Q: What is the target, and where does the binder sit on it?

A: It is a DUF4442 domain-containing protein from Flavobacteriales, possibly just one domain of it. The site spans an exposed strand edge and the helices beside it. There are no assays behind any of this: the structures and all effects on binding are a model's predictions.

Q: Here is the target: MNPRVKDFEAIVRNPWKLRMFLISSLPMAWLAGLRVVELTDTECRVQFGYKYWVKNPFKSVYFAVLAMAAELSTGVMAMREIYKRKPGVSMLVVGLEAEFLKKASGKITFTCPCGESFREKVQLAVDSGMPQTVCCHSIGTDKSGEEVAKFKLMWSFKARSASSS

And the starting design, an 88-residue minibinder: DRVLDLSVDEPEKVLKALQEAVDQGGIVRIQNEQDPDYLFDLLFGDDSPGPVSLVFLLFLMLMFPDFPEELKEAIGIKIVVEIKDDDN

The predicted pose of the binder on its target:
Amino acid sequence: MNPRVKDFEAIVRNPWKLRMFLISSLPMAWLAGLRVVELTDTECRVQFGYKYWVKNPFKSVYFAVLAMAAELSTGVMAMREIYKRKPGVSMLVVGLEAEFLKKASGKITFTCPCGESFREKVQLAVDSGMPQTVCCHSIGTDKSGEEVAKFKLMWSFKARSASSS
Amino acid sequence: DRVLDLSVDEPEKVLKALQEAVDQGGIVRIQNEQDPDYLFDLLFGDDSPGPVSLVFLLFLMLMFPDFPEELKEAIGIKIVVEIKDDDN
Repeated sequence: MNPRVKDFEAIVRNPWKLRMFLISSLPMAWLAGLRVVELTDTECRVQFGYKYWVKNPFKSVYFAVLAMAAELSTGVMAMREIYKRKPGVSMLVVGLEAEFLKKASGKITFTCPCGESFREKVQLAVDSGMPQTVCCHSIGTDKSGEEVAKFKLMWSFKARSASSS
Repeated sequence: DRVLDLSVDEPEKVLKALQEAVDQGGIVRIQNEQDPDYLFDLLFGDDSPGPVSLVFLLFLMLMFPDFPEELKEAIGIKIVVEIKDDDN
């Protein structure tokens, strides 16, 4: 369990702190107007509704907006576990699979329910010193609750070597 | 099935294939072909903890034609796009 979890949750729940974090760490997510609308011990929901992404000239990058929203929903759960942890832990998406089921329009919400998996695997990465992988899901739903896209993400974690610091 | 490689395929072709999957329905698989240890060393070194977005890297490679070719090849992002053949 990361002892700094509460400090991270305070950042995510403050819109200003979240925006500053995104600008410094995930600037494309900030530009896309992604918002974290729910964060619990097990679940994160990320939402966007920036209507310009579905229109020319931005239509060609709409895949990226959907993917970044899904990625952030899983990434927030991962960042909860690594925030200011000692030894430090790096995180990296090494794979992504997306299934697009229905044309997405309007406000889309991506939900990641995988918090326990991140907690377990990050702890193992710290304990073992070897990279650990989490396979997690993020489901995008429209305003009516219908699934528009299903994402599967592979996150890898590697603890920083304490002896080399 | 279309297999796309950022080191050889034109960015416009890659963007078009991704957008077709979104518009028509389909499956997109994006992955690094490199060992995670190698990628951590390449991107962070030993002392740079933090998140790296695969989607952000992909977008940089597609939108900036001056993105270093050596780095594109070293990262090794492969994309597979399967468009639904029915009329969804």

How do they meet?

A: The binder's second strand pairs with the target strand running from Val94 to Phe100, and its first helix rests on target Phe63. Its second helix covers target Leu92 and Lys158, while the start of its third meets target Glu71 and Met28.

Q: The first trial makes Ile27Thr and Pro49Asp in the binder. Strand residue Ile27 lies against target Glu97 and Glu99, and loop residue Pro49 against target Gly88. What happens?

A: The pair is predicted to be harmless, with no gain, so the starting design remains the current lead. Thr27 keeps only Glu99, Asp49 grazes target Arg160, and binder Arg29 loses its salt bridge to target Glu97. These contacts seem dispensable.

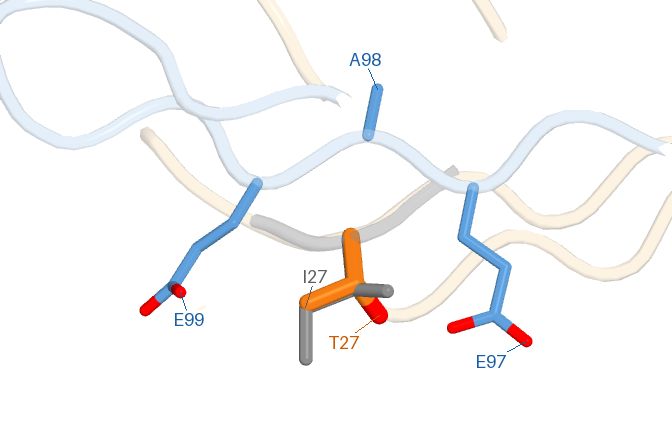
Ile27Thr beside target Glu97, Ala98 and Glu99, with the old side chain gray, the new one orange and target residues blue. The close-ups each come from a single predicted structure, whose polar contacts are dashed; the text goes by what most predictions agree on, which may be fewer bonds.

Q: What about Val55Thr with Lys84Glu? Val55, in the third helix, touches target Ala64, Ala67, Met68 and Glu71; loop residue Lys84 only brushes target Phe100 and Leu101.

A: Predicted affinity holds level, and neither is kept. Thr55 gives up Ala64 and Met68 but adds a hydrogen bond to Glu71, perhaps an even trade. Glu84 makes no lasting contact.

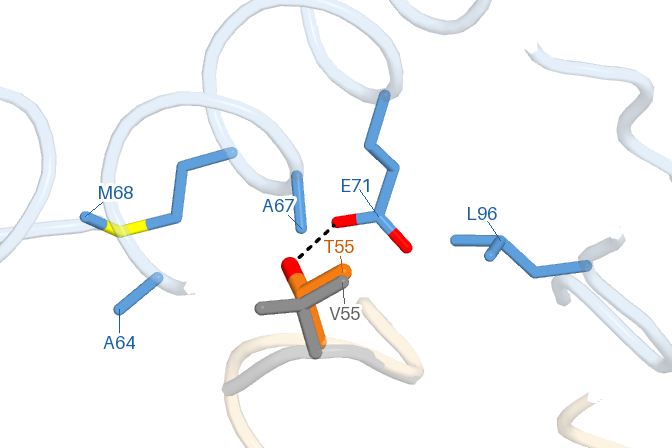
Val55Thr among target Ala64, Ala67, Met68, Glu71 and Leu96.

Q: And Ala21Phe with Asp46Gln? Ala21, in the first helix, just reaches target Phe100, and loop residue Asp46 just reaches target Arg160.

A: This is predicted to be severely damaging, and is dropped. The binder can no longer be placed reliably, so contacts offer no explanation. A bulky ring might crowd the interface, or the lost charge might matter; the trial cannot separate them.

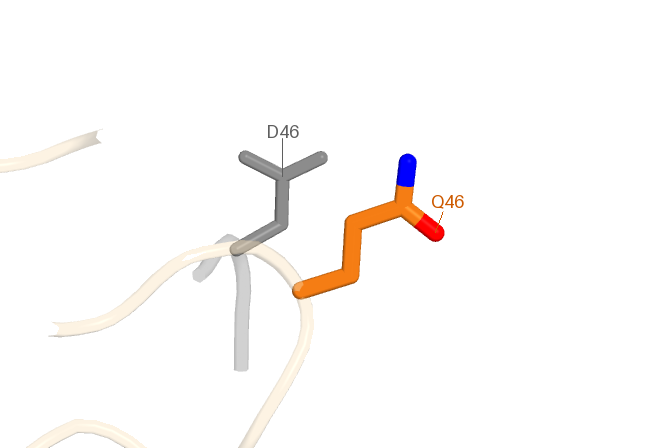
Asp46Gln, with no target residue near enough to draw.

Q: Val22, also in the first helix, nestles among target Tyr62, Phe63, Leu66 and Phe100. How does Val22Ala fare?

A: It is predicted to be tolerated, leaving the current lead in place. Alanine still touches Phe63 and Phe100, which may be all this position needs.

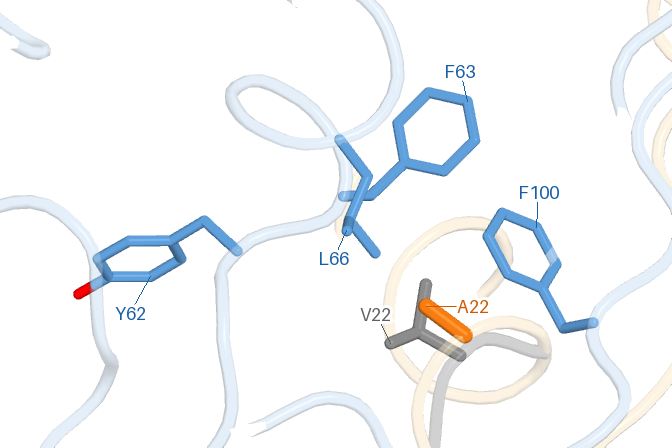
Val22Ala facing target Tyr62, Phe63, Leu66 and Phe100.

Q: What does Ala21Val do alone, where alanine hardly meets target Phe100?

A: Predicted affinity stays about the same, and it is not carried forward. Valine does settle against Phe100, so there appears to be room for modest growth but little reward.

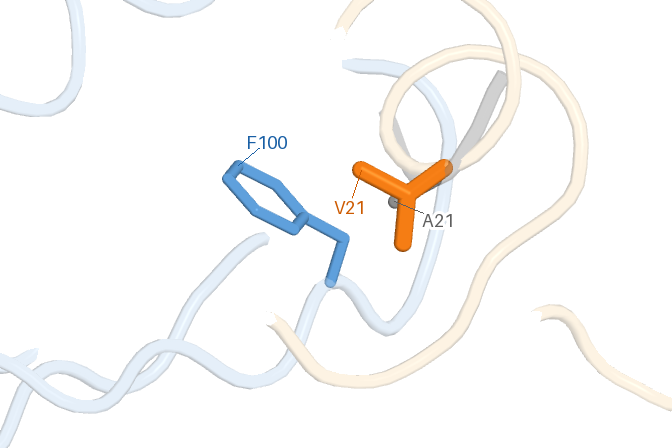
Ala21Val next to target Phe100.

Q: Loop residue Gly50 forms a backbone hydrogen bond with target Met91. What comes of Gly50Ser?

A: The mutation is predicted to be harmless, but is not adopted. Ser50 has no stable contact, and binder Val55 loses its backbone bond to target Glu71, while binder Phe59 shifts from target Met28 to Phe63. The region apparently can rearrange at little cost.

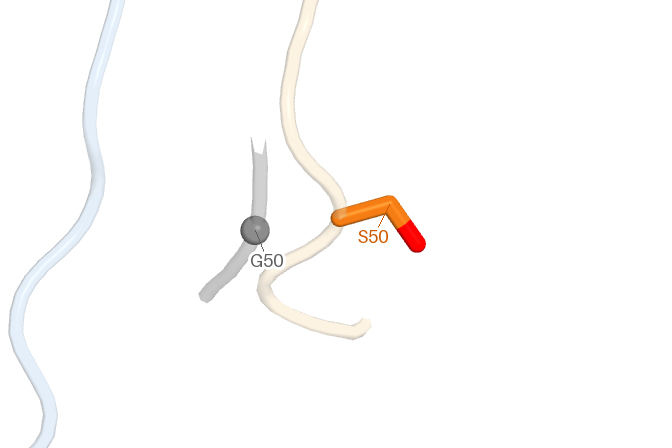
Gly50Ser, with no target residue close enough to show.

Q: How about Asn32Pro with Phe56Glu? Strand residue Asn32 makes a backbone hydrogen bond with target Val94, and Phe56, in the third helix, leans on target Pro27 and Met28.

A: Together they are predicted to be helpful, and this becomes the current lead. Pro32 now packs against Val94 in place of the hydrogen bond. Glu56 touches target Leu26 and Met28 and bonds to the Met28 backbone, while binder Phe59 and Met63 reach target Met68 and Val61, respectively. Proline may stiffen the strand's end, or removing the ring may let the helix settle; neither mutation can take the credit alone.

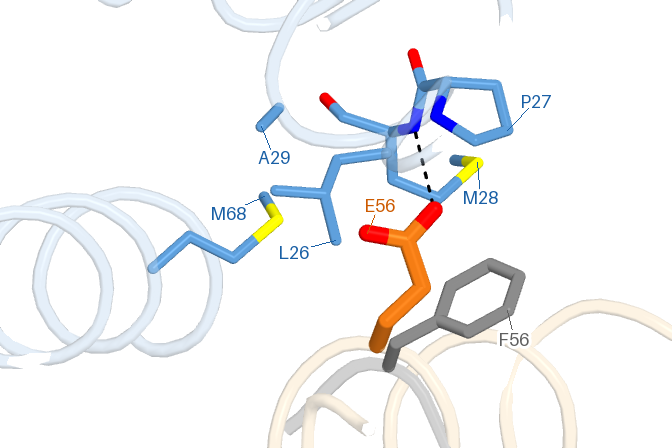
Phe56Glu near target Leu26, Pro27, Met28, Ala29 and Met68.

Q: Asp37, in the second helix, has a salt bridge to target Lys158. What is the effect of Asp37Val?

A: Predicted affinity barely moves, so Asp37 stays. Valine rests on target Pro131 instead. Binder Asp41 also pairs with Lys158, which may cushion the loss.

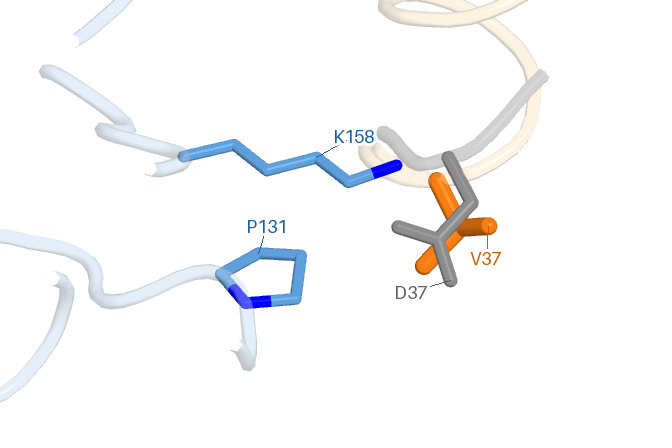
Asp37Val with target Pro131 and Lys158.

Q: Next are Val28Leu and Arg29Gln, on the paired strand. Val28 touches target Phe63 and Phe100 and bonds to the backbone of target Ala98; Arg29 forms the salt bridge to target Glu97.

A: Predicted affinity falls, and both are discarded. Leu28 keeps valine's contacts and Gln29 hydrogen-bonds to Glu97, but binder Val52, Phe59 and Met63 lose contacts farther away. Leucine, longer and less suited to strands, may shift the binder. The missing salt bridge could contribute, though its loss is tolerated in the first trial.

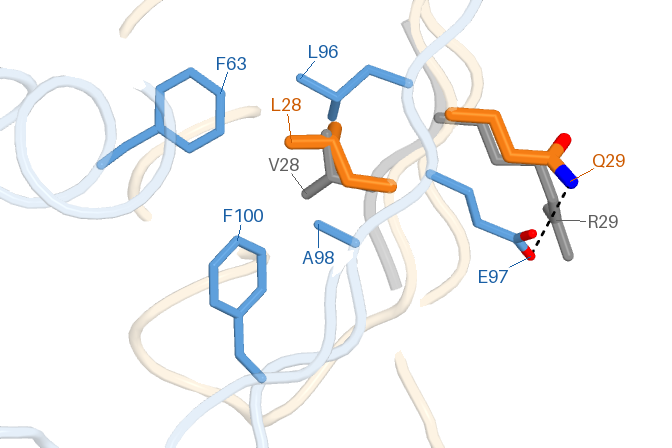
Val28Leu and Arg29Gln opposite target Phe63, Leu96, Glu97, Ala98 and Phe100.

Q: What about Ala21Trp with Val22Tyr? In the current lead, Ala21 skims target Phe100, and Val22 touches target Phe63, Leu66 and Phe100.

A: The combination is predicted to be harmful and is set aside. Trp21 spreads over target Phe63, Leu66 and Ala98 through Phe100, and Tyr22 reaches target Lys59, Tyr62, Phe100 and Lys103. Yet binder Val28 loses Phe100, and binder Val52 its backbone bond to target Met91. The large rings probably displace packing that already fits.

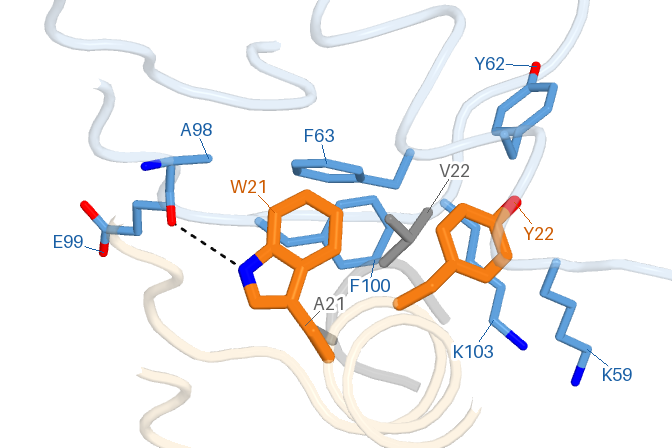
Ala21Trp and Val22Tyr among target Lys59, Tyr62, Phe63, Ala98, Glu99, Phe100 and Lys103.

Q: And Ile27Thr by itself, where isoleucine lies across target Glu97 and Glu99?

A: It is predicted to be tolerated, without displacing the current lead. Again threonine keeps only Glu99, and binder Arg29 loses its salt bridge. Both side chains are beta-branched, so the strand likely holds its shape.

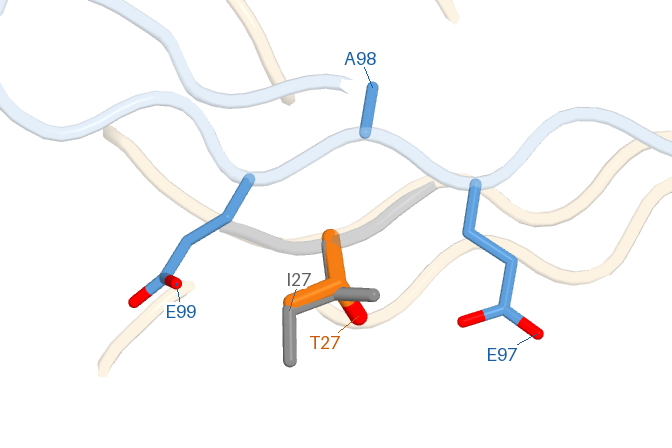
Ile27Thr alongside target Glu97, Ala98 and Glu99.

Q: Phe44, in the second helix, sits on target Ser90. How does Phe44Gln do?

A: There is no real change in predicted affinity, and Phe44 is retained. Glutamine hydrogen-bonds to Ser90 and the backbone of target Met91, while binder Val52 loses its own bond to Met91. This polar edge seems to accept either chemistry.

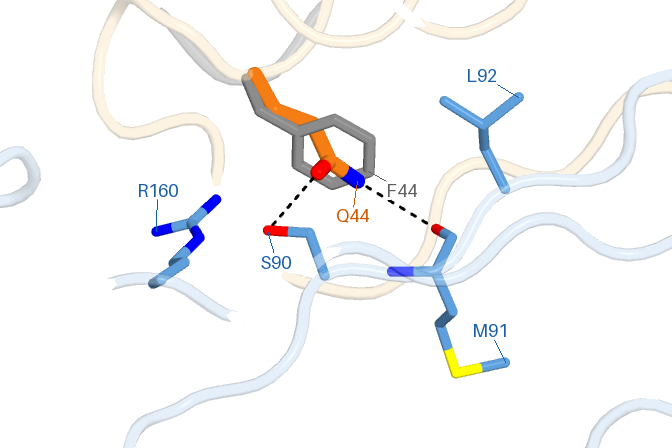
Phe44Gln near target Ser90, Met91, Leu92 and Arg160.

Q: Leu54, in the third helix, touches target Val93 and bonds through its backbone to target Glu71. What of Leu54Met?

A: The swap is predicted to be harmless, though it is not kept. Methionine preserves both interactions, as might be expected of a similar hydrophobic side chain.

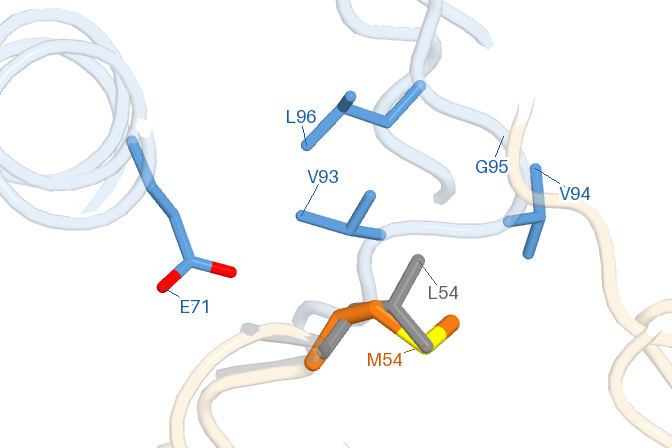
Leu54Met beside target Glu71 and Val93 through Leu96.

Q: Glu56 touches target Leu26 and Met28 and bonds to the Met28 backbone. What happens with Glu56Ala?

A: It is predicted to be advantageous and joins Pro32 in the current lead. Ala56 makes no steady contact itself. Elsewhere, binder Gln19 bonds to the backbone of target Ser60, binder Asp37 regains target Pro131, and binder Val52 pairs with target Val93, although the Met68 and Val61 contacts go. Alanine favors helices and avoids holding a charge against a greasy patch, which may let the binder seat better.

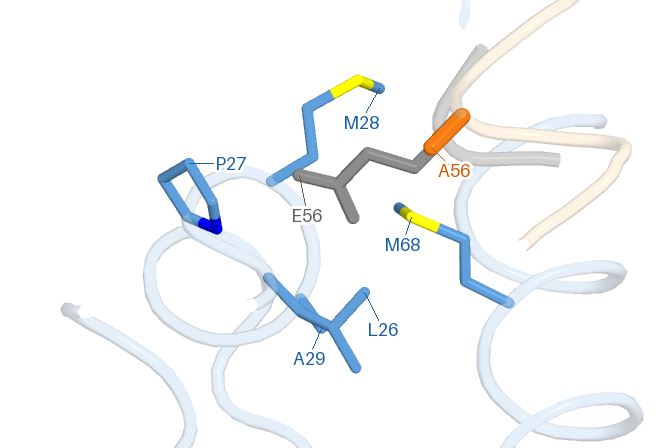
Glu56Ala near target Leu26, Pro27, Met28, Ala29 and Met68.

Q: What about Ala56Glu with Leu60Met? Both sit in the third helix, and neither old residue steadily touches the target.

A: Predicted affinity falls, so the current lead stands. Glu56 returns to target Leu26 and Met28, bonding to the backbones of Met28 and Ala29, while Met60 stays out of contact. The Ser60 and Pro131 contacts vanish. Glutamate is the likelier cause, given the previous trial, but Met60 may contribute.

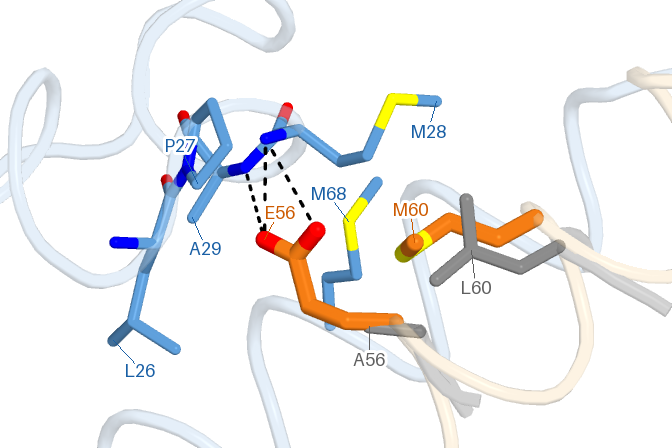
Ala56Glu and Leu60Met, with target Leu26, Pro27, Met28, Ala29 and Met68.

Q: Which design comes out best overall?

A: The one carrying Asn32Pro and Phe56Ala relative to the start. It is predicted to bind far better than the starting design, with a confidently modelled interface.

Its sequence: DRVLDLSVDEPEKVLKALQEAVDQGGIVRIQPEQDPDYLFDLLFGDDSPGPVSLVALLFLMLMFPDFPEELKEAIGIKIVVEIKDDDN

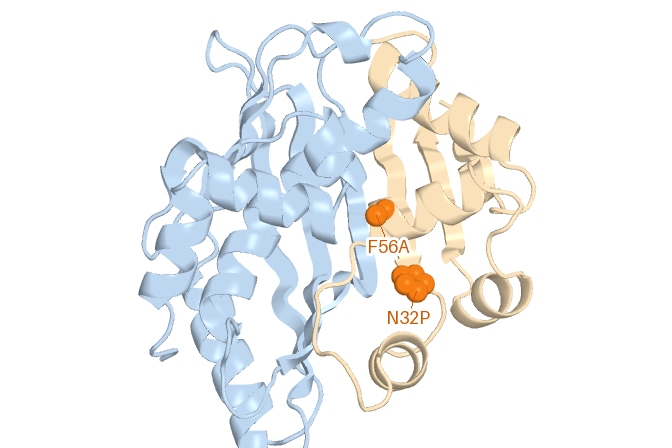
The whole final complex, with the target pale blue, the binder pale orange and side chains that differ from the start as orange spheres.

Q: So what does this target want from a binder?

A: The predictions favor backbone pairing along its exposed strand, through binder Gly26, Val28, Ile30 and Val52. Hydrophobic Leu18, Val22, Val28 and Ile30 on the binder cover target Phe63, and binder Phe40 spans target Leu92 and its neighbors. Binder residues 53 to 55 offer hydrogen bonds to target Glu71, and acidic side chains face target Lys158. Several of these positions are never varied, so their roles rest on the modelled structure.

The predictions also favor alanine over glutamate at binder position 56, and the best design has proline at 32, though its separate effect is unknown. Binder positions 27, 37, 44, 50 and 54 accept the substitutions tried. They argue against large aromatics at 21 and 22 and against changing Val28 and Arg29 together, though both warnings come from paired mutations. Extra contacts at one residue do not guarantee higher predicted affinity; how the whole binder seats appears to matter more.